# A nanobody against a bacterial four-helix bundle

The target is a bacterial four-helix bundle protein, 116 residues long as shown here. The site spans two helices and their connecting loop, with acidic side chains bordering a hydrophobic patch.

Target sequence: MFAFQRLKIYQLSKELVLYNYNLVKKFPREEKYALVQQMNRAAVSIPSNIAEGTSRRTNKDKAHFINISYGSLMELICQMEIALELNYITDNEFDKFSKLARNLSVKMSNFQKSIT

Starting nanobody, numbered sequentially rather than by an antibody scheme: QVQLQESGGGLVQAGGSLRLSCAASGHTSRIARIGWFRQAPGKEREFVGAIRWRSGSASYADSVKDRFTISRDNAKNTVYLEMNNLKPEDTAVYYCAAQLSLLRSYLAEEGYDYWGQGTQVTVSS

All structures here were computed, and all binding outcomes are predictions from those models, not measurements.

Initially, the binder's R33 in CDR1 and R52 in CDR2 formed salt bridges with target D91, while L102 and L103 in CDR3 covered target F94. Each variant introduced swaps into the binder and was compared with the incumbent, the best design up to that point.

## The CDR3 side chains and the arginines

For L103H with Y106H, the computed outcome was strongly negative for binding. Binder L103 had rested on target I77 and F94, and binder Y106 on target D91, N92 and D95. The variant could not be placed reliably on the target. Histidine may be too polar for the hydrophobic patch, but the two swaps could not be judged separately.

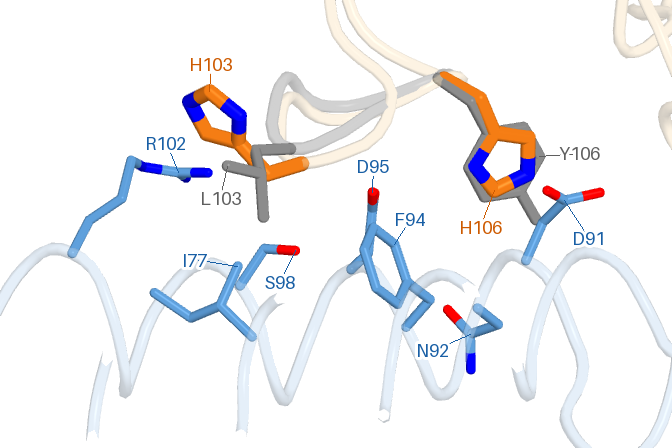
L103H and Y106H overlaid on the earlier pose near target I77, F94 and D95, with old side chains gray, new ones orange and target residues blue. The close-ups each come from a single predicted structure, whose polar contacts are dashed; the description keeps to bonds found in a majority of the models.

R30S was predicted to leave the binder about as potent as the incumbent, which stayed. Neither arginine nor serine at this CDR1 position touched the target consistently, so there was probably little to gain or lose.

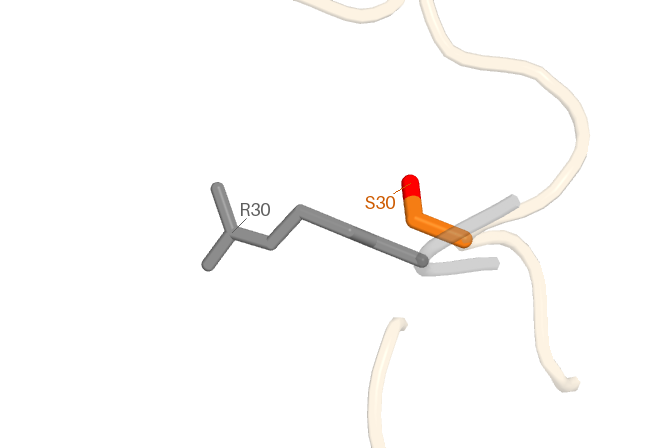
R30S, with no target residue near enough to be drawn.

Under R52N with L103E, the modelled interface became far weaker. Binder R52 had bridged to target E85 and D91, hydrogen-bonded to N87 and the L84 backbone, and lain against L84. Asparagine lacks that reach and charge, while glutamate at 103 would bring charge to a hydrophobic patch. Either could explain why no dependable complex emerged.

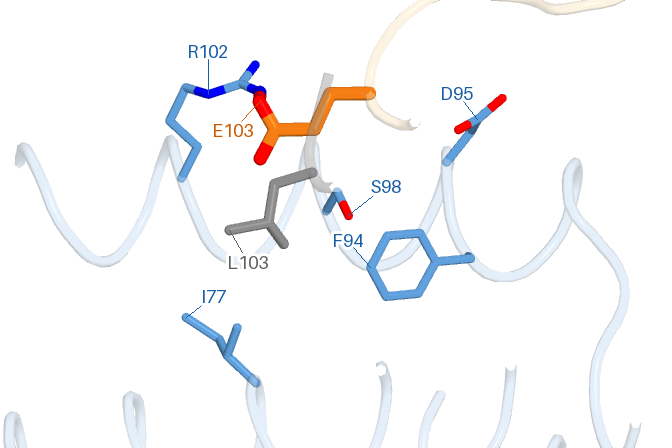
L103E near target I77, F94 and R102.

R52K alone also gave a strongly negative prediction, with no trustworthy pose. Lysine keeps the positive charge but lacks arginine's flat guanidinium group, which can donate hydrogen bonds in several directions. Charge alone was apparently insufficient for a residue serving several target partners.

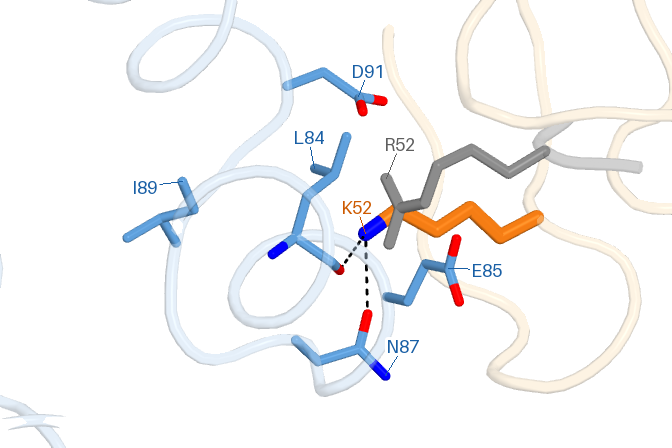
R52K near target L84, E85, N87 and D91.

S57D with Y106T was expected to make the binder much less potent. Binder S57, in CDR2, had hydrogen-bonded to target N87. Aspartate added negative charge near an acidic surface, and threonine removed the broad ring at 106. The binding arrangement became uncertain, leaving the cause unresolved.

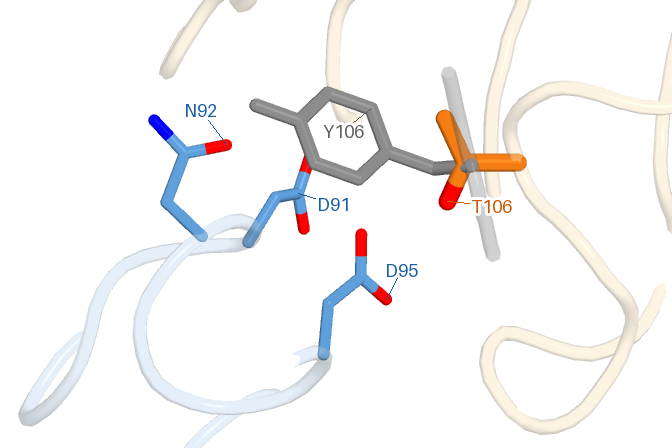
Y106T near target D91, N92 and D95.

## The serines and the acidic rim

Under S59Y with L103W, the predicted interface weakened. Tryptophan kept the contacts with target I77 and F94, added F97 and S98, and hydrogen-bonded to E81. However, binder Y59 only grazed target D91, to which serine had hydrogen-bonded. The binder also lost R52's salt bridge to target E85, and both S105 and Y106 loosened their hold on target D95. Local gains may have been outweighed by these losses.

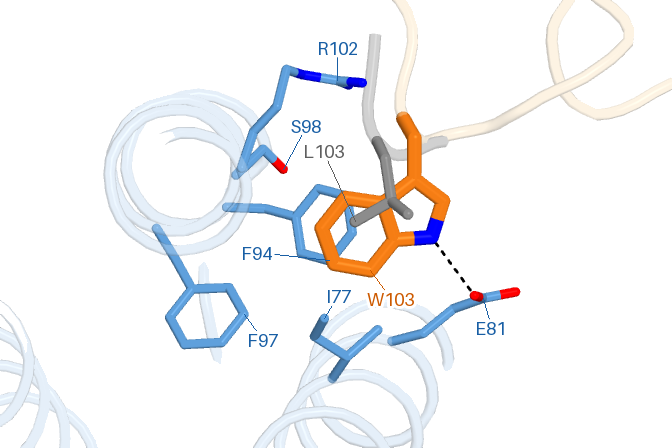
L103W among target I77, E81, F94, F97 and S98.

S55Y with S105R was computed to be strongly unfavorable for binding. Binder S55 had brushed target E85, and binder S105 had hydrogen-bonded to target D95. Both replacements are much larger, so crowding was plausible, but the pose was too uncertain to confirm it.

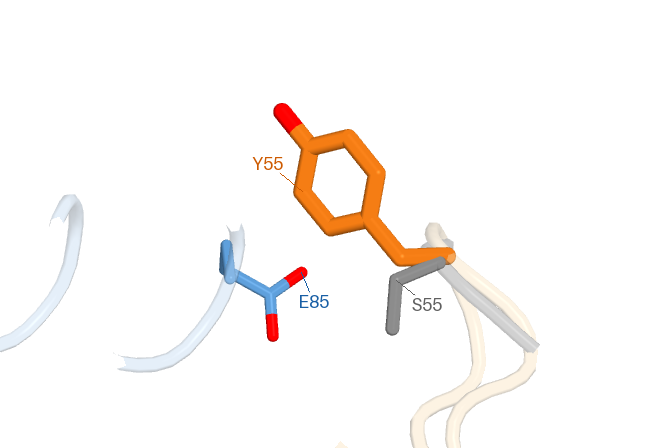
S55Y overlaid on the earlier pose beside target E85.

Y106R was likewise predicted to render the binder far less potent, and yielded no reliable complex. Arginine might seem suited to target D91 and D95, but in this sequence it apparently could not stand in for the ring that had lain across them.

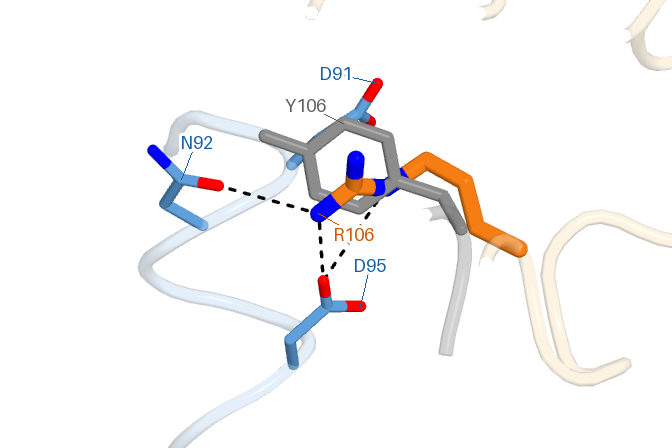
Y106R near target D91, N92 and D95.

## CDR3 against the helices

Under S101N with L102Y, the modelled interface became stronger, and this variant became the incumbent. Binder N101 lightly touched target E81, whereas serine had made no lasting contact. Binder Y102 retained leucine's packing on target L84, E85 and F94, though not on E81, and binder R52 lost its salt bridge to E85. An aromatic ring may suit this partly hydrophobic surface, but the contacts did not clearly explain the gain, and neither swap was tested alone.

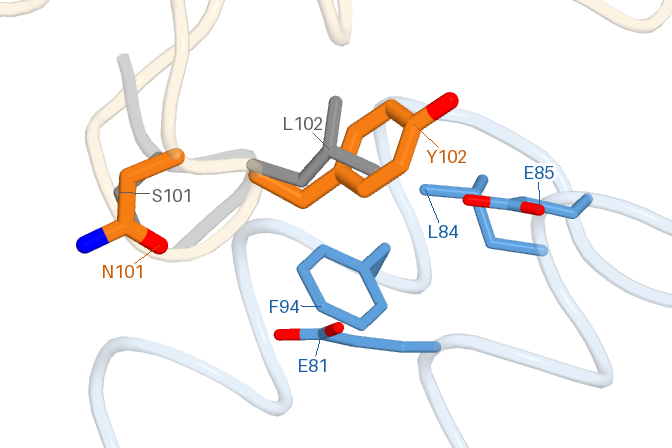
L102Y and S101N near target E81, L84, E85 and F94.

Against this new incumbent, Y102H with L103T was computed to be strongly negative for binding. The binder's Y102 and L103 had together covered target I77, L84 and F94. Smaller, more polar replacements probably covered that patch poorly, although no credible pose was available to show it.

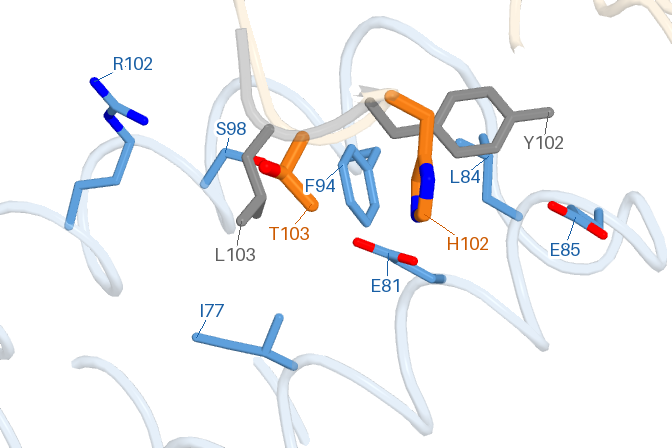
Y102H and L103T overlaid on the earlier pose near target I77, L84 and F94.

S59D with Y106P was expected to cost the binder much of its potency, and its placement was again uncertain. Aspartate would face target D91 with a like charge, where serine had offered a hydrogen bond. Proline would remove the aromatic ring at 106 and constrain the CDR3 backbone. Either could have been responsible.

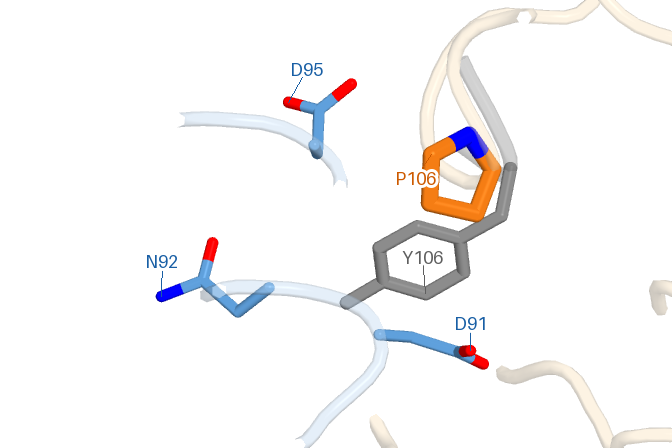
Y106P near target D91, N92 and D95.

Under R54L with Y106R, the predicted interface became neither stronger nor weaker, so the incumbent stayed. In CDR2, leucine packed against target E85, replacing arginine's salt bridge, and binder S55 gained a hydrogen bond there. Binder R106 lay on target D91 and D95, hydrogen-bonded to N92 and formed a salt bridge with D95, while binder S59 and S105 lost their hydrogen bonds. Y106R had fared far worse in the starting sequence, so its effect appeared to depend on the surrounding residues.

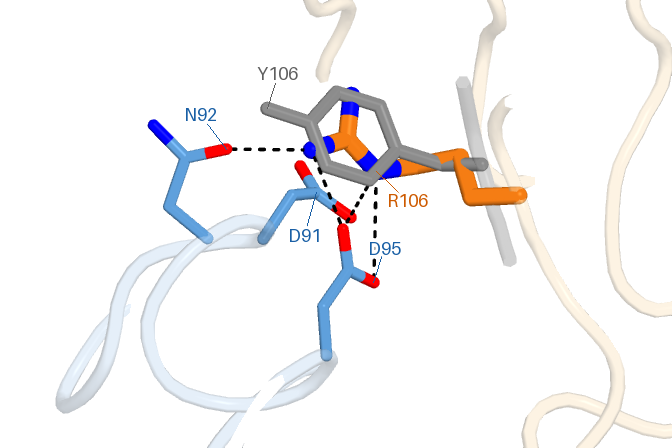
Y106R beside target D91, N92 and D95.

## The CDR2 turn and the contacts around target D95

For S55G with N101L, the computed outcome was negative. Binder S55 had skimmed target E85 and N87, and binder N101 had skimmed E81. Neither replacement kept a stable contact, although binder L103 gained packing on target R102. Light polar contacts may have mattered, or glycine may have loosened the loop.

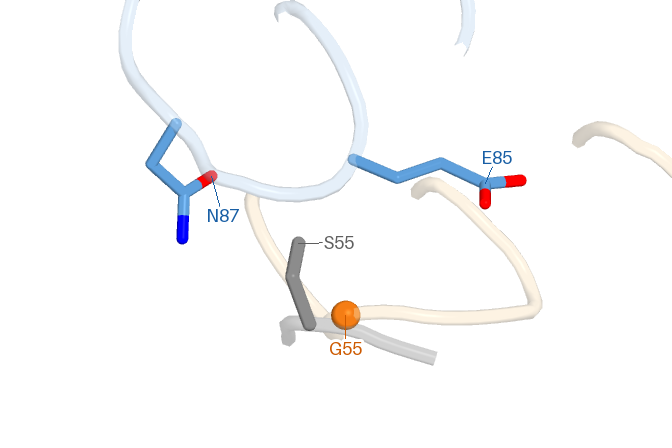
S55G near target E85 and N87.

Y106F was predicted to leave potency roughly unchanged and was not kept. Phenylalanine covered target D91, N92 and D95 as tyrosine had, though binder S105 lost its hydrogen bond to D95. The tyrosine hydroxyl therefore seemed dispensable.

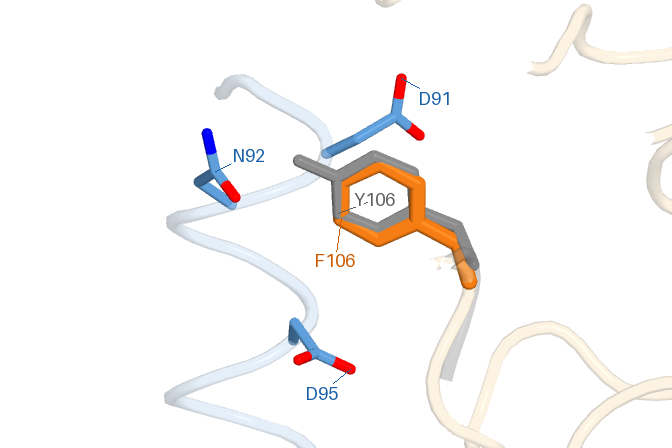
Y106F against target D91, N92 and D95.

Under S55N, the modelled interface became stronger, and the swap was carried into a new incumbent. Where serine had made only glancing contact, asparagine hydrogen-bonded to target N87 and the backbone of E85. Its longer side chain and amide group probably supplied the reach needed to engage both.

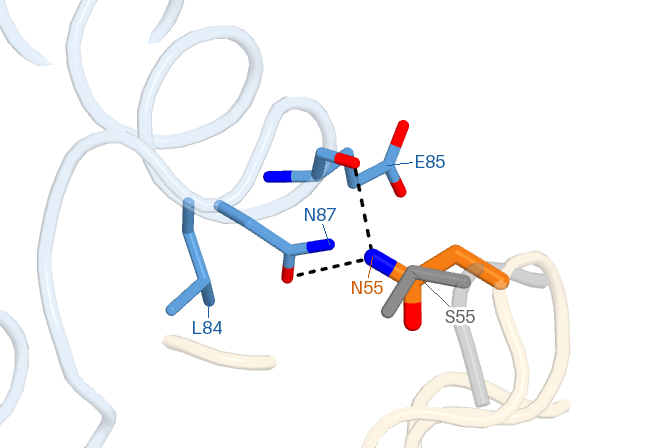
S55N near target L84, E85 and N87.

Y106F with L107S was computed to be flat for binding, leaving the incumbent in place. Phenylalanine preserved the packing at 106 and gave up tyrosine's hydrogen bond to target N92, while its backbone bonded to D95. Binder L107 had only grazed target N92, and serine made no regular contact, suggesting a peripheral position.

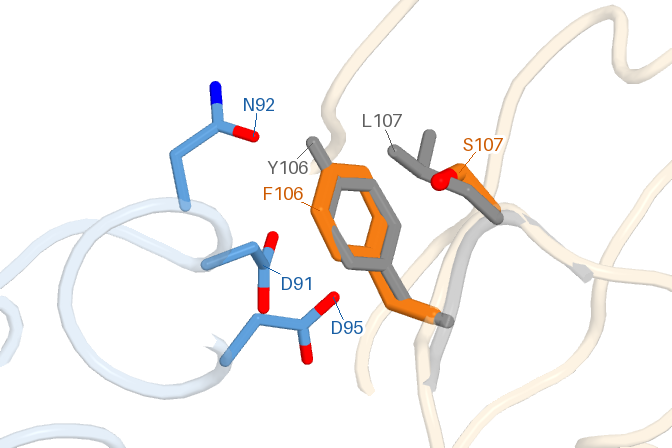
Y106F and L107S near target D91, N92 and D95.

S105N with Y106S was expected to render the binder less potent. Binder N105 scarcely reached target D95, losing serine's hydrogen bond. Binder S106 bonded to D95 through both side chain and backbone, but lost the packing across target D91, N92 and D95. The new bonds apparently did not repay the combined losses.

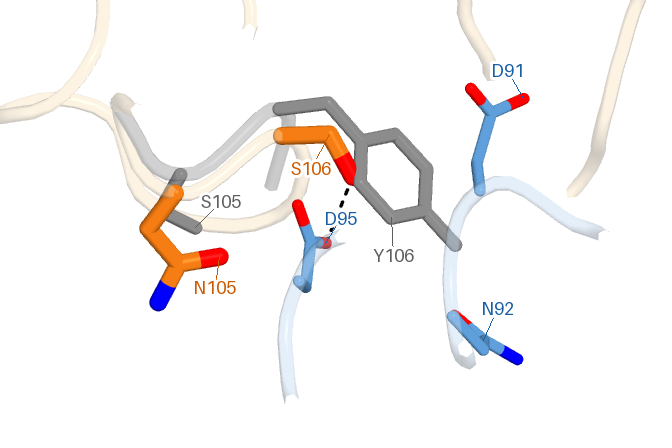
S105N and Y106S near target D91, N92 and D95.

## What the target wants from a binder

The best design carried S55N, S101N and L102Y. It had a confidently modelled interface and was predicted to bind better than the starting nanobody.

Final sequence: QVQLQESGGGLVQAGGSLRLSCAASGHTSRIARIGWFRQAPGKEREFVGAIRWRNGSASYADSVKDRFTISRDNAKNTVYLEMNNLKPEDTAVYYCAAQLNYLRSYLAEEGYDYWGQGTQVTVSS

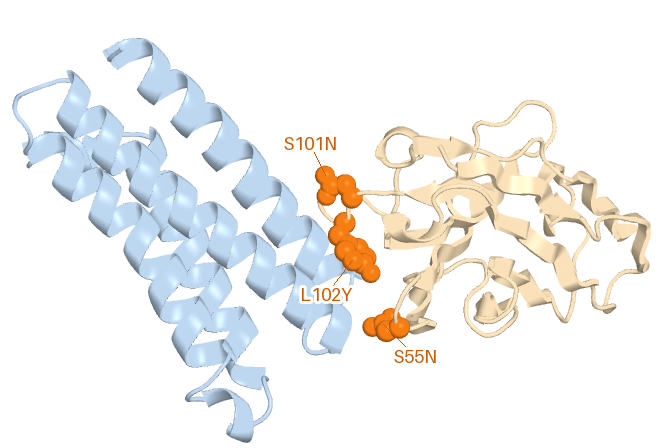
The final complex, with the target pale blue, the binder pale orange and the side chains changed from the start as orange spheres.

The predictions favored hydrophobic cover over target I77, L84 and F94, supplied by binder Y102 and L103. Around that patch, they favored precisely placed polar groups: binder R33 and R52 at target D91, asparagine at binder 55 reaching target E85 and N87, and serines at binder 57, 59 and 105 bonding to target N87, D91 and D95, respectively. Binder position 106 accepted tyrosine or phenylalanine, and arginine in only one of two settings. Binder positions 30 and 107 appeared tolerant.

The models argued most directly against replacing binder R52, even with lysine. They also disfavored variants with smaller polar residues or proline at 106, polar residues at 103, aspartates near the acidic rim, or bulky replacements for the interface serines. Those warnings were less certain, because each came from paired swaps.